Mutations in a minibinder designed against a GTA-gp10 family protein

The target was a GTA-gp10 family protein from Dethiosulfovibrionaceae.

Target sequence: MEIKLNGKEYAVRYPINSIRLLERQLGRSVFGIFKDIETGNVSFDLMVSVIWAGIIHSNHALTVEAVSQWLEAVHNIAEVFAGCAREFSEACTSRLGVSDKESEPEKN

Starting binder sequence: SFENLTKYEQWKIKVKNGIKLTELEKQIYLISLSFYLHQYERRYRSLERRLAAALASGGSEEEIADLRRRLRNTGRQIRETKRDIAEAKQ

Computed backbone of the complex, before any changes:
């Protein structure tokens, strides 16, 4: 998928290095980031950082601060984040292979 | 108790009881629901591929029954999550 920031289109992707940079930026593991999204514990820091990590692959000079400033002009930051969060989830799940485990077995 | 539930769980209970969320709460709740829906849909597709492979290769009856049970569970989770999204948007 693509997002438009500062008049420019960015492909949203999460290669392993972008996930690693996201973890370093937030000081938390990818599992903690997943849990925060699942539980509704979503902050501006989380939203901006996930969006930034989704586009850093195209320009490694991008900063979280620049993305923050560009998001000031966006009508619905939560909608941009939701799209990035779906791409983030797909990238992590496909690489980790963890989402297929059911927490609740079916009743006999 | 209600206070010990996650924000997501609290918001779900409020919506199901007709209690309004603030616009910010609603947007974050929809993000969490969309996040769960994506995970369930991905799991469902993975299970479908595994079932097709097991059927094509002559997999055991036990393996096939387990995959079908997991598909039913995941399908229910998808339907429930889609319903929750629709309710939250009202």
């Amino acid at each position: 998928m693509e997002i438009k920031l500062n008049g420019k289109e960015y492909a949203v992707r999460y290669p392993i290095n972008s996930i690693r940079l996201l973890e370093r930026q937030l000081g938390r593991s990818v599992f903690g980031i997943f849990k925060d999204i699942e539980t509704g514990n979503v902050s501006f820091d989380l939203m901006v950082s996930v969006i930034w990590a989704g586009i850093i692959h195209s320009n490694h000079a991008l900063t979280v601060e620049a993305v923050s400033q560009w998001l000031e002009a966006v009508h619905n930051i939560a909608e941009v984040f939701a799209g990035c969060a779906r791409e983030f989830s797909e990238a992590c799940t496909s690489r980790l292979g963890v989402s297929d485990k059911e927490s609740e077995p079916e009743k006999n | 108790s209600f206070e010990n539930l996650t924000k997501y769980e609290q918001w779900k209970i409020k919506v199901k009881n007709g209690i309004k969320l603030t616009e910010l709460e609603k947007q974050i709740y929809l993000i969490s629901l969309s996040f769960y829906l994506h995970q369930y849909e991905r799991r469902y597709r993975s299970l479908e591929r595994r079932l097709a492979a097991a059927l094509a290769s002559g997999g055991s009856e036990e393996e096939i029954a387990d995959l079908r049970r997991r598909l039913r569970n995941t399908g229910r989770q998808i339907r429930e999550t889609k319903r929750d999204i629709a309710e939250a948007k009202q």

All structures and binding outcomes described here were predicted computationally rather than measured.

The first candidate carried Ser46Asn, in the binder's second helix, and predicted binding was improved. Serine had formed a hydrogen bond with target Asp100, whereas the longer asparagine only grazed that residue, so the contacts did not explain the gain. This candidate became the baseline.

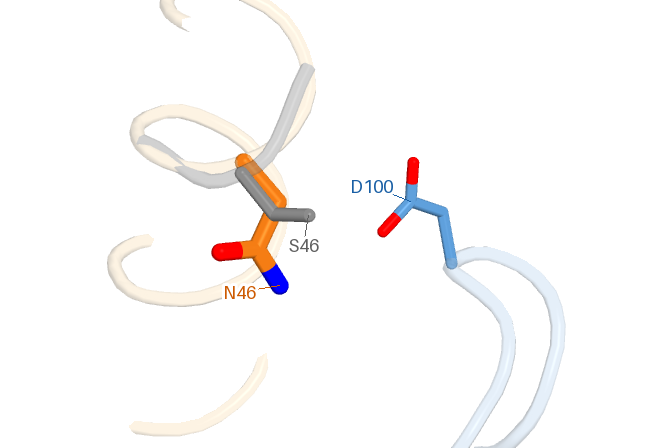
Ser46Asn beside target Asp100, with the old side chain in gray, the new one in orange and target residues in blue. Here and below, any dashes link polar atoms that lie close in one sampled model; the discussion ignores those that don't recur across predictions.

Tyr36Arg, in the same helix, improved predicted binding and was carried forward. Tyrosine had rested against target Glu38; arginine kept that packing and added a hydrogen bond to its backbone. Binder Ser32 also gained a bond to the backbone of target Gly40, although binder Lys7 and Gln39 lost bonds to target Thr39 and Glu38, respectively. A flexible, positively charged hydrogen-bond donor plausibly suited this acidic spot.

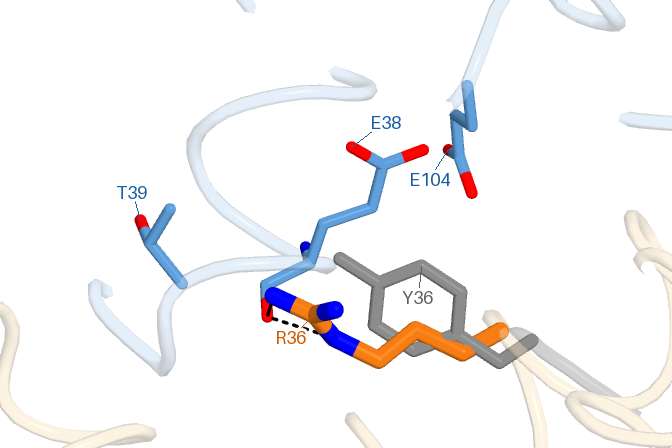
Tyr36Arg with target Glu38, Thr39 and Glu104.

With Ile28Thr, predicted binding was unchanged, and the baseline was kept. Both side chains, early in the second helix, packed against Gly40 and Val42 in a target loop, and binder Ser34 gained a hydrogen bond to target Arg86. Threonine shares the branched shape of isoleucine, which may have sufficed here.

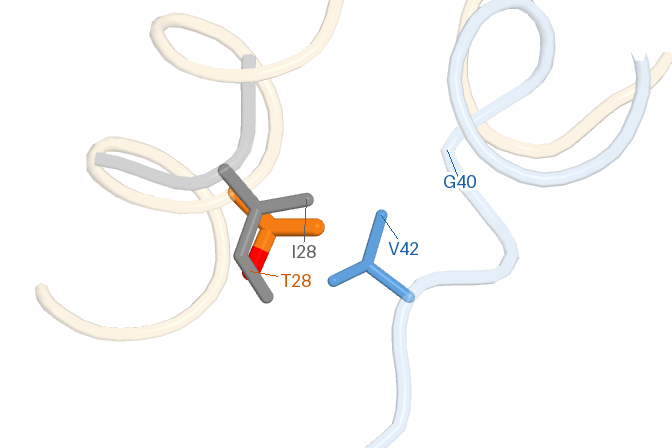
Ile28Thr with target Gly40 and Val42.

Combining Ile28Thr with Gln39Lys also left predicted binding about the same. Threonine behaved as before, while binder position 39 exchanged a hydrogen bond with target Ser89 for a salt bridge with target Glu38. One polar interaction appeared to compensate for the other, and neither mutation was retained.

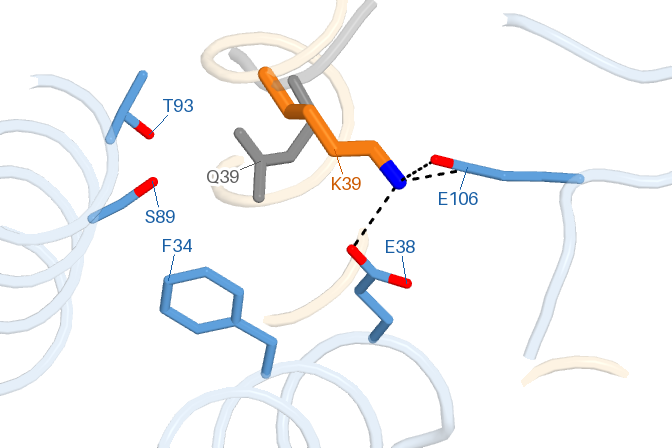
Gln39Lys with target Phe34, Glu38, Ser89, Thr93 and Glu106.

Phe35Lys and Leu47Ile together greatly reduced predicted binding. Binder Phe35 had packed against Phe34, Ile37, Glu38, Ala85 and Ser89 on the target's helices, whereas Leu47 had only brushed target Glu102. The candidate could not be placed reliably on the target. Putting a charge in place of a ring on this largely nonpolar patch was the likelier cause, although the mutations were not tested separately.

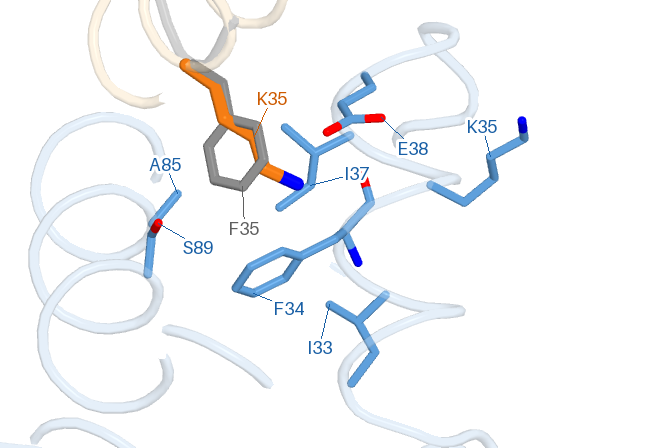
Phe35Lys, overlaid on the earlier design's pose, with target Phe34, Ile37, Glu38, Ala85 and Ser89.

Tyr40Phe made no appreciable difference to predicted binding and was set aside. This second-helix tyrosine had made only marginal contact with target Glu104, and phenylalanine made no consistent contact. The hydroxyl group therefore seemed dispensable.

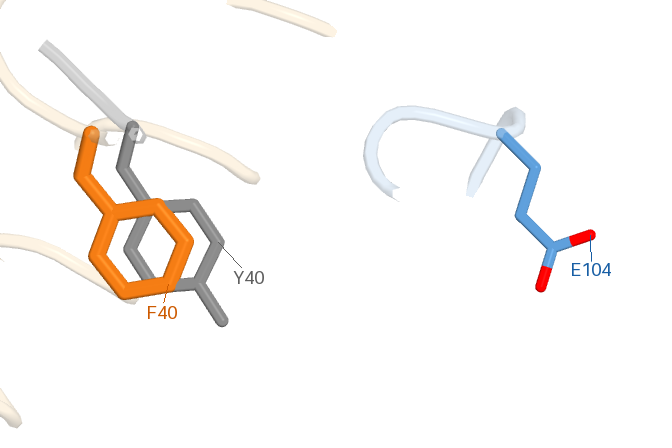
Tyr40Phe near target Glu104.

Predicted binding was likewise unchanged by Arg50Gln, further along the helix. Arginine had lain just within reach of target Asp100, and glutamine had no persistent partner. Despite their opposite charges, the original pair had formed no salt bridge, so there was probably little to lose. Arg50 was kept.

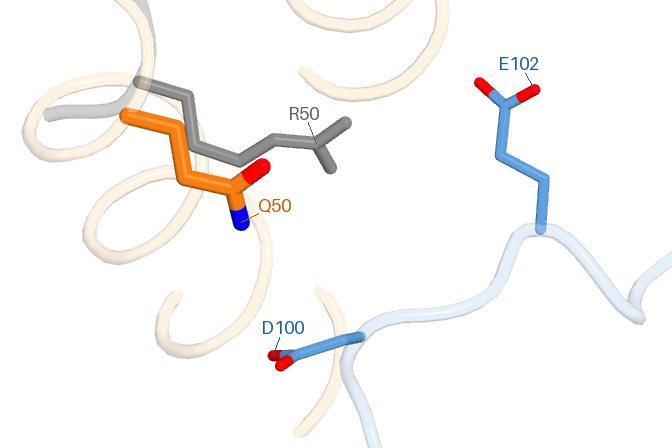
Arg50Gln near target Asp100 and Glu102.

Ser32Asp sharply reduced predicted binding. The binder's serine had formed hydrogen bonds with the backbone of target Ile37 and Gly40, and the aspartate variant yielded no dependable model of the complex. Aspartate is larger and, when charged, cannot donate a hydrogen bond, so it was probably ill suited to sitting so close to the target's main chain.

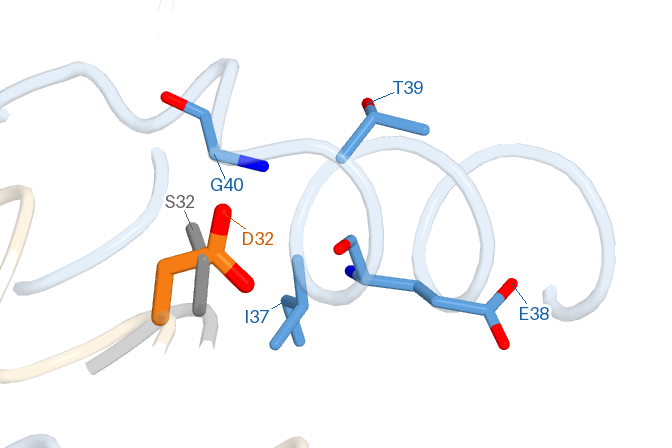
Ser32Asp with target Ile37, Glu38, Thr39 and Gly40.

Asn73Arg, in the binder's third helix, left predicted binding unchanged and was not adopted. Asparagine had packed against target Glu106, while arginine skimmed the stretch from Ser103 to Glu106. The added positive charge found no firm partner in this acidic tail of the target.

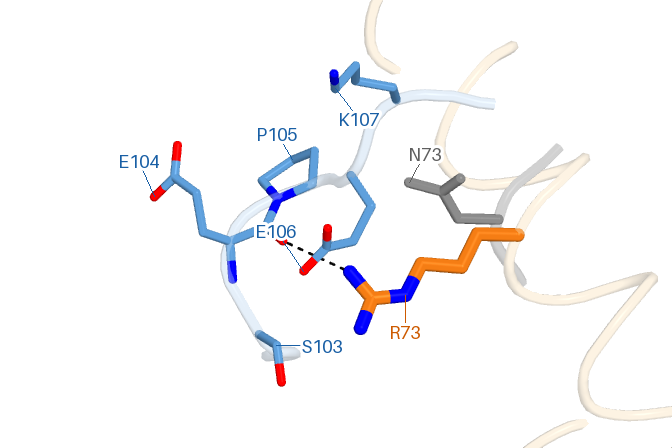
Asn73Arg along target Ser103 to Lys107.

When Phe35Tyr was paired with Asn73Glu, predicted binding was reduced. Tyrosine still packed against target Ile37, Glu38 and Ser89 but lost Phe34 and Ala85, and the new glutamate lost the contact with target Glu106. The hydroxyl may have displaced the ring, or the negative charge may have been unwelcome near the acidic tail; the two effects could not be separated.

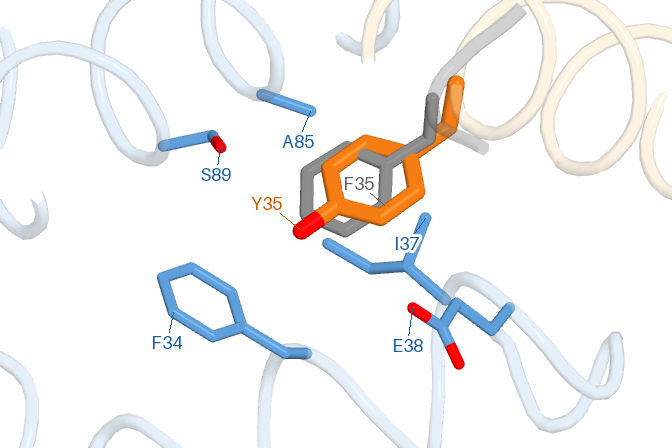
Phe35Tyr with target Phe34, Ile37, Glu38, Ala85 and Ser89.

Arg43Leu, in the second helix, had no clear effect on predicted binding, and the baseline stood. Leucine packed against target Glu102 as arginine had, and binder Gln39 picked up contact with target Phe34. A positive charge was apparently not required at position 43.

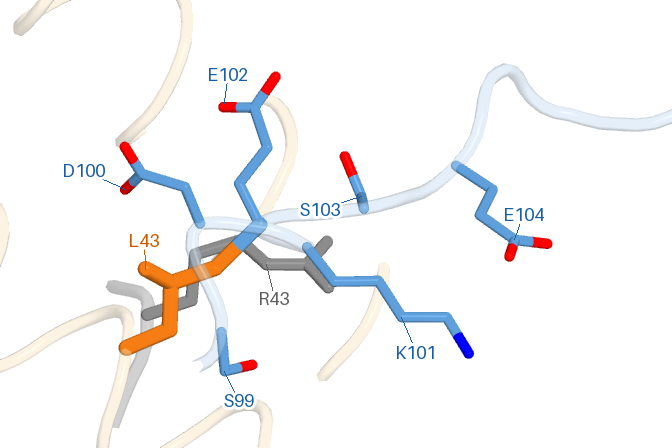
Arg43Leu along target Ser99 to Glu104.

The Ser32Ile candidate showed greatly reduced predicted binding. Isoleucine pressed against target Glu38 and Gly40 but could not reproduce the serine's hydrogen bonds. Binder Trp11 and Ile28 both lost contact with target Gly40, although binder Ile31 and Gln39 gained contacts with target Ala82 and Phe34, respectively. Together with the aspartate result, this suggested that the site needed a small hydrogen-bond donor.

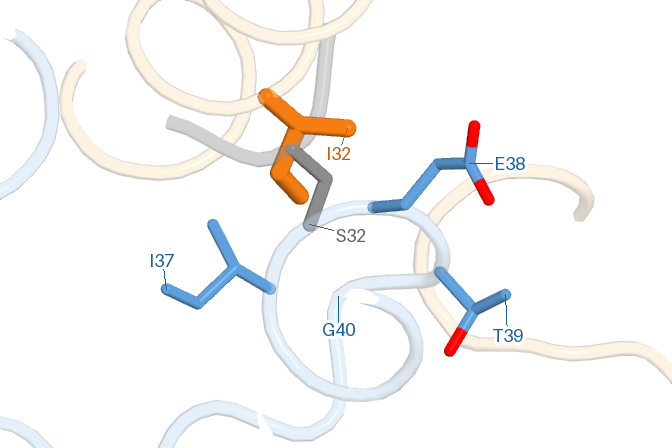
Ser32Ile with target Ile37, Glu38, Thr39 and Gly40.

After Arg43Lys, predicted binding remained about level. Lysine preserved the charge but made lighter contact with target Glu102, while binder Gln39 formed a hydrogen bond with target Glu38. As with leucine, the position seemed tolerant, and arginine was kept.

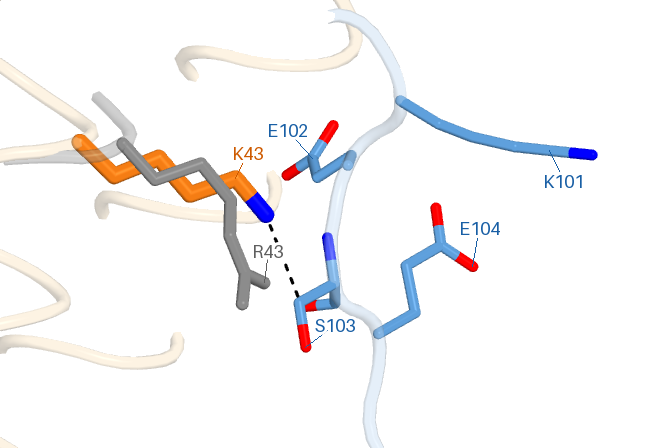
Arg43Lys along target Lys101 to Glu104.

Tyr8Asn combined with Phe35His reduced predicted binding severely. Tyr8, in the binder's first helix, had packed against target Thr39 and shared a backbone hydrogen bond with it, and Phe35 had covered the patch around target Ile37 and Ala85. No reliable binding arrangement emerged. Both replacements were smaller and more polar, so lost packing at either site could have been responsible.

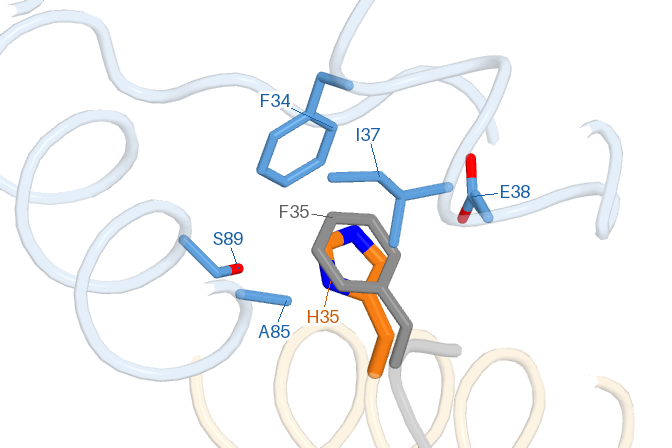
Phe35His with target Phe34, Ile37, Glu38, Ala85 and Ser89.

Leu24Asp and Leu47Phe, both in the second helix, together improved predicted binding and entered the baseline. Position 24 had no lasting contact with the target before or after. At position 47, a glancing contact with target Glu102 gave way to packing against target Asp100. The ring's broader surface offered a plausible explanation, but an indirect contribution from binder Asp24 could not be excluded.

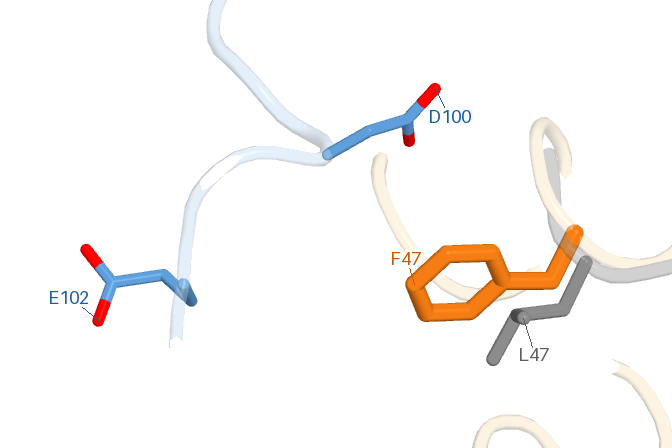
Leu47Phe with target Asp100 and Glu102.

Against this new baseline, Thr6Ser left predicted binding unchanged and was not kept. Both residues, in the loop before the binder's first helix, packed against target Thr39, suggesting that the extra methyl group of threonine contributed little.

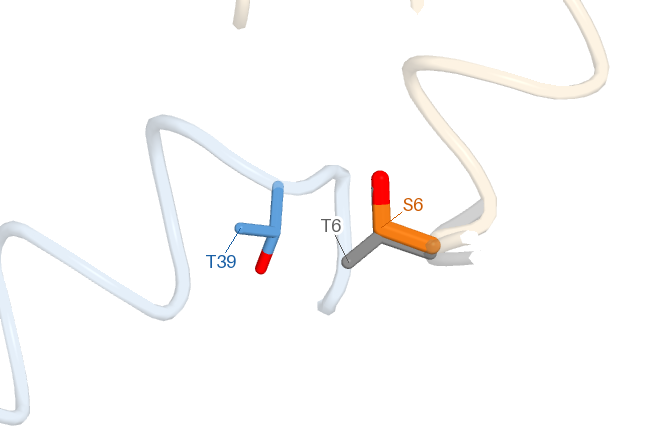
Thr6Ser with target Thr39.

The reversion Asn46Ser produced no clear change in predicted binding. In the current baseline, asparagine formed a hydrogen bond with target Asp100; serine made no regular contact, but binder Arg70 gained a bond to the backbone of Asp100. That bond may have compensated, and the earlier advantage of asparagine seemed to depend on its surroundings. Asn46 was retained.

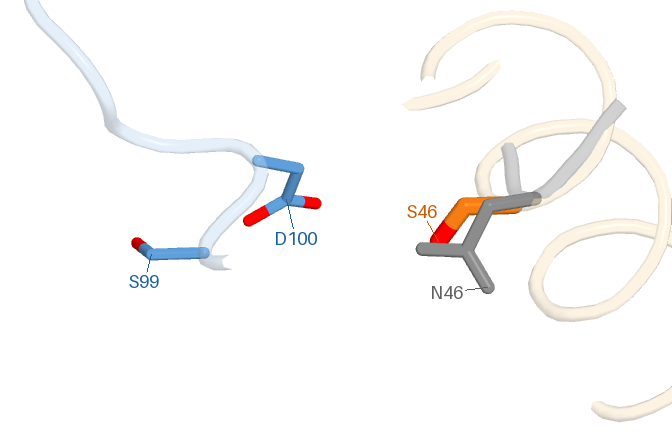
Asn46Ser near target Ser99 and Asp100.

With Trp11Pro and Arg43Pro, predicted binding was greatly reduced. Binder Trp11 had rested on target Gly40, and Arg43, in this baseline, had both packed against target Glu102 and formed a salt bridge with it. The complex could no longer be modelled with confidence. Proline lacks the backbone hydrogen that a helix needs, so either mutation might have distorted its helix. The earlier tolerance of leucine and lysine at position 43 argued against lost charge alone.

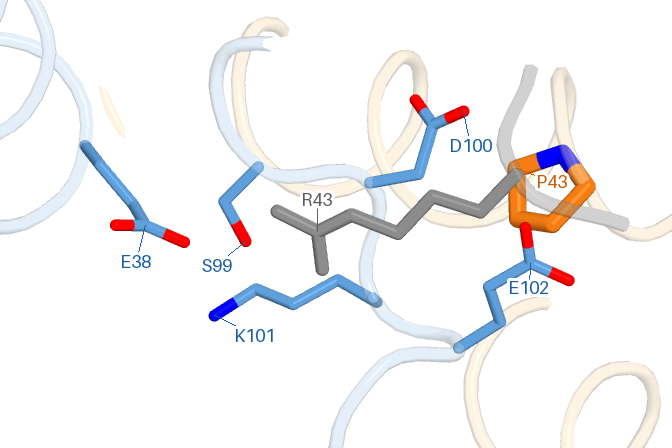
Arg43Pro with target Glu38 and Ser99 to Glu102.

Phe35Tyr together with Asn73Asp reduced predicted binding. Tyrosine kept contact with target Ile37, Glu38, Ala85 and Ser89 but again lost Phe34, while aspartate gave up the asparagine's faint contact with target Pro105. The repeated loss of Phe34 pointed to the tyrosine, although both candidates containing it also placed an acid at binder position 73.

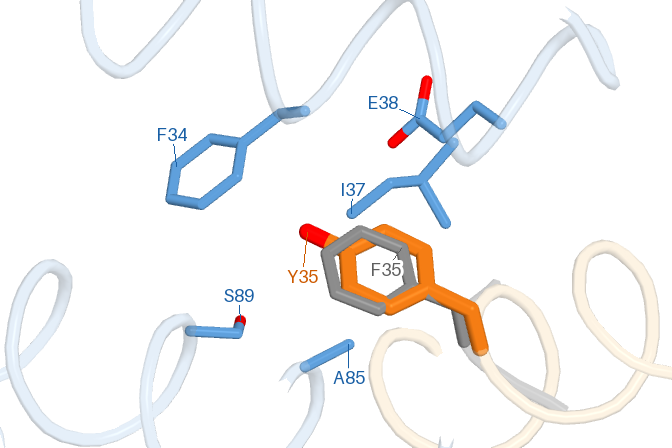
Phe35Tyr with target Phe34, Ile37, Glu38, Ala85 and Ser89.

The best design overall carried Leu24Asp, Tyr36Arg, Ser46Asn and Leu47Phe. Its predicted binding was greatly improved over the starting design, and its interface was modelled with confidence.

Final binder sequence: SFENLTKYEQWKIKVKNGIKLTEDEKQIYLISLSFRLHQYERRYRNFERRLAAALASGGSEEEIADLRRRLRNTGRQIRETKRDIAEAKQ

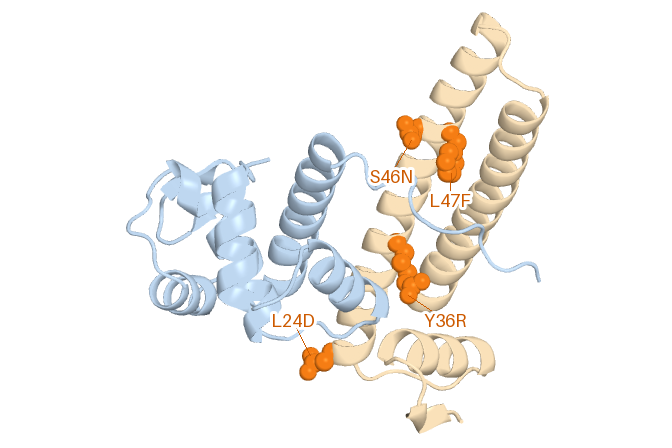
The final complex, with the target in pale blue, the binder in pale orange and side chains that differ from the start as orange spheres.

The predictions favored a binder whose second helix carried most of the interface. At its centre they favored serine at position 32, bonded to the backbone of target Ile37 and Gly40, phenylalanine at 35 on the patch around target Phe34 and Ala85, and arginine at 36 against target Glu38. Binder Tyr8 and Trp11 covered target Thr39 and Gly40. Ile31 packed against target Ala78 and Phe81, His38 bonded to target Glu90, and Arg42 rested on target Thr93, although these three were never varied. Near target Asp100, the predictions favored phenylalanine at binder position 47, tested only alongside Asp24, and less consistently asparagine at 46.

Binder positions 6, 28, 39, 40, 43, 50 and 73 each tolerated at least one replacement without a predicted gain. The predictions disfavored a bulky or acidic side chain at 32 and, on the evidence of paired mutations only, more polar residues at 35 or 8, an acid at 73 and proline within the contacting helices.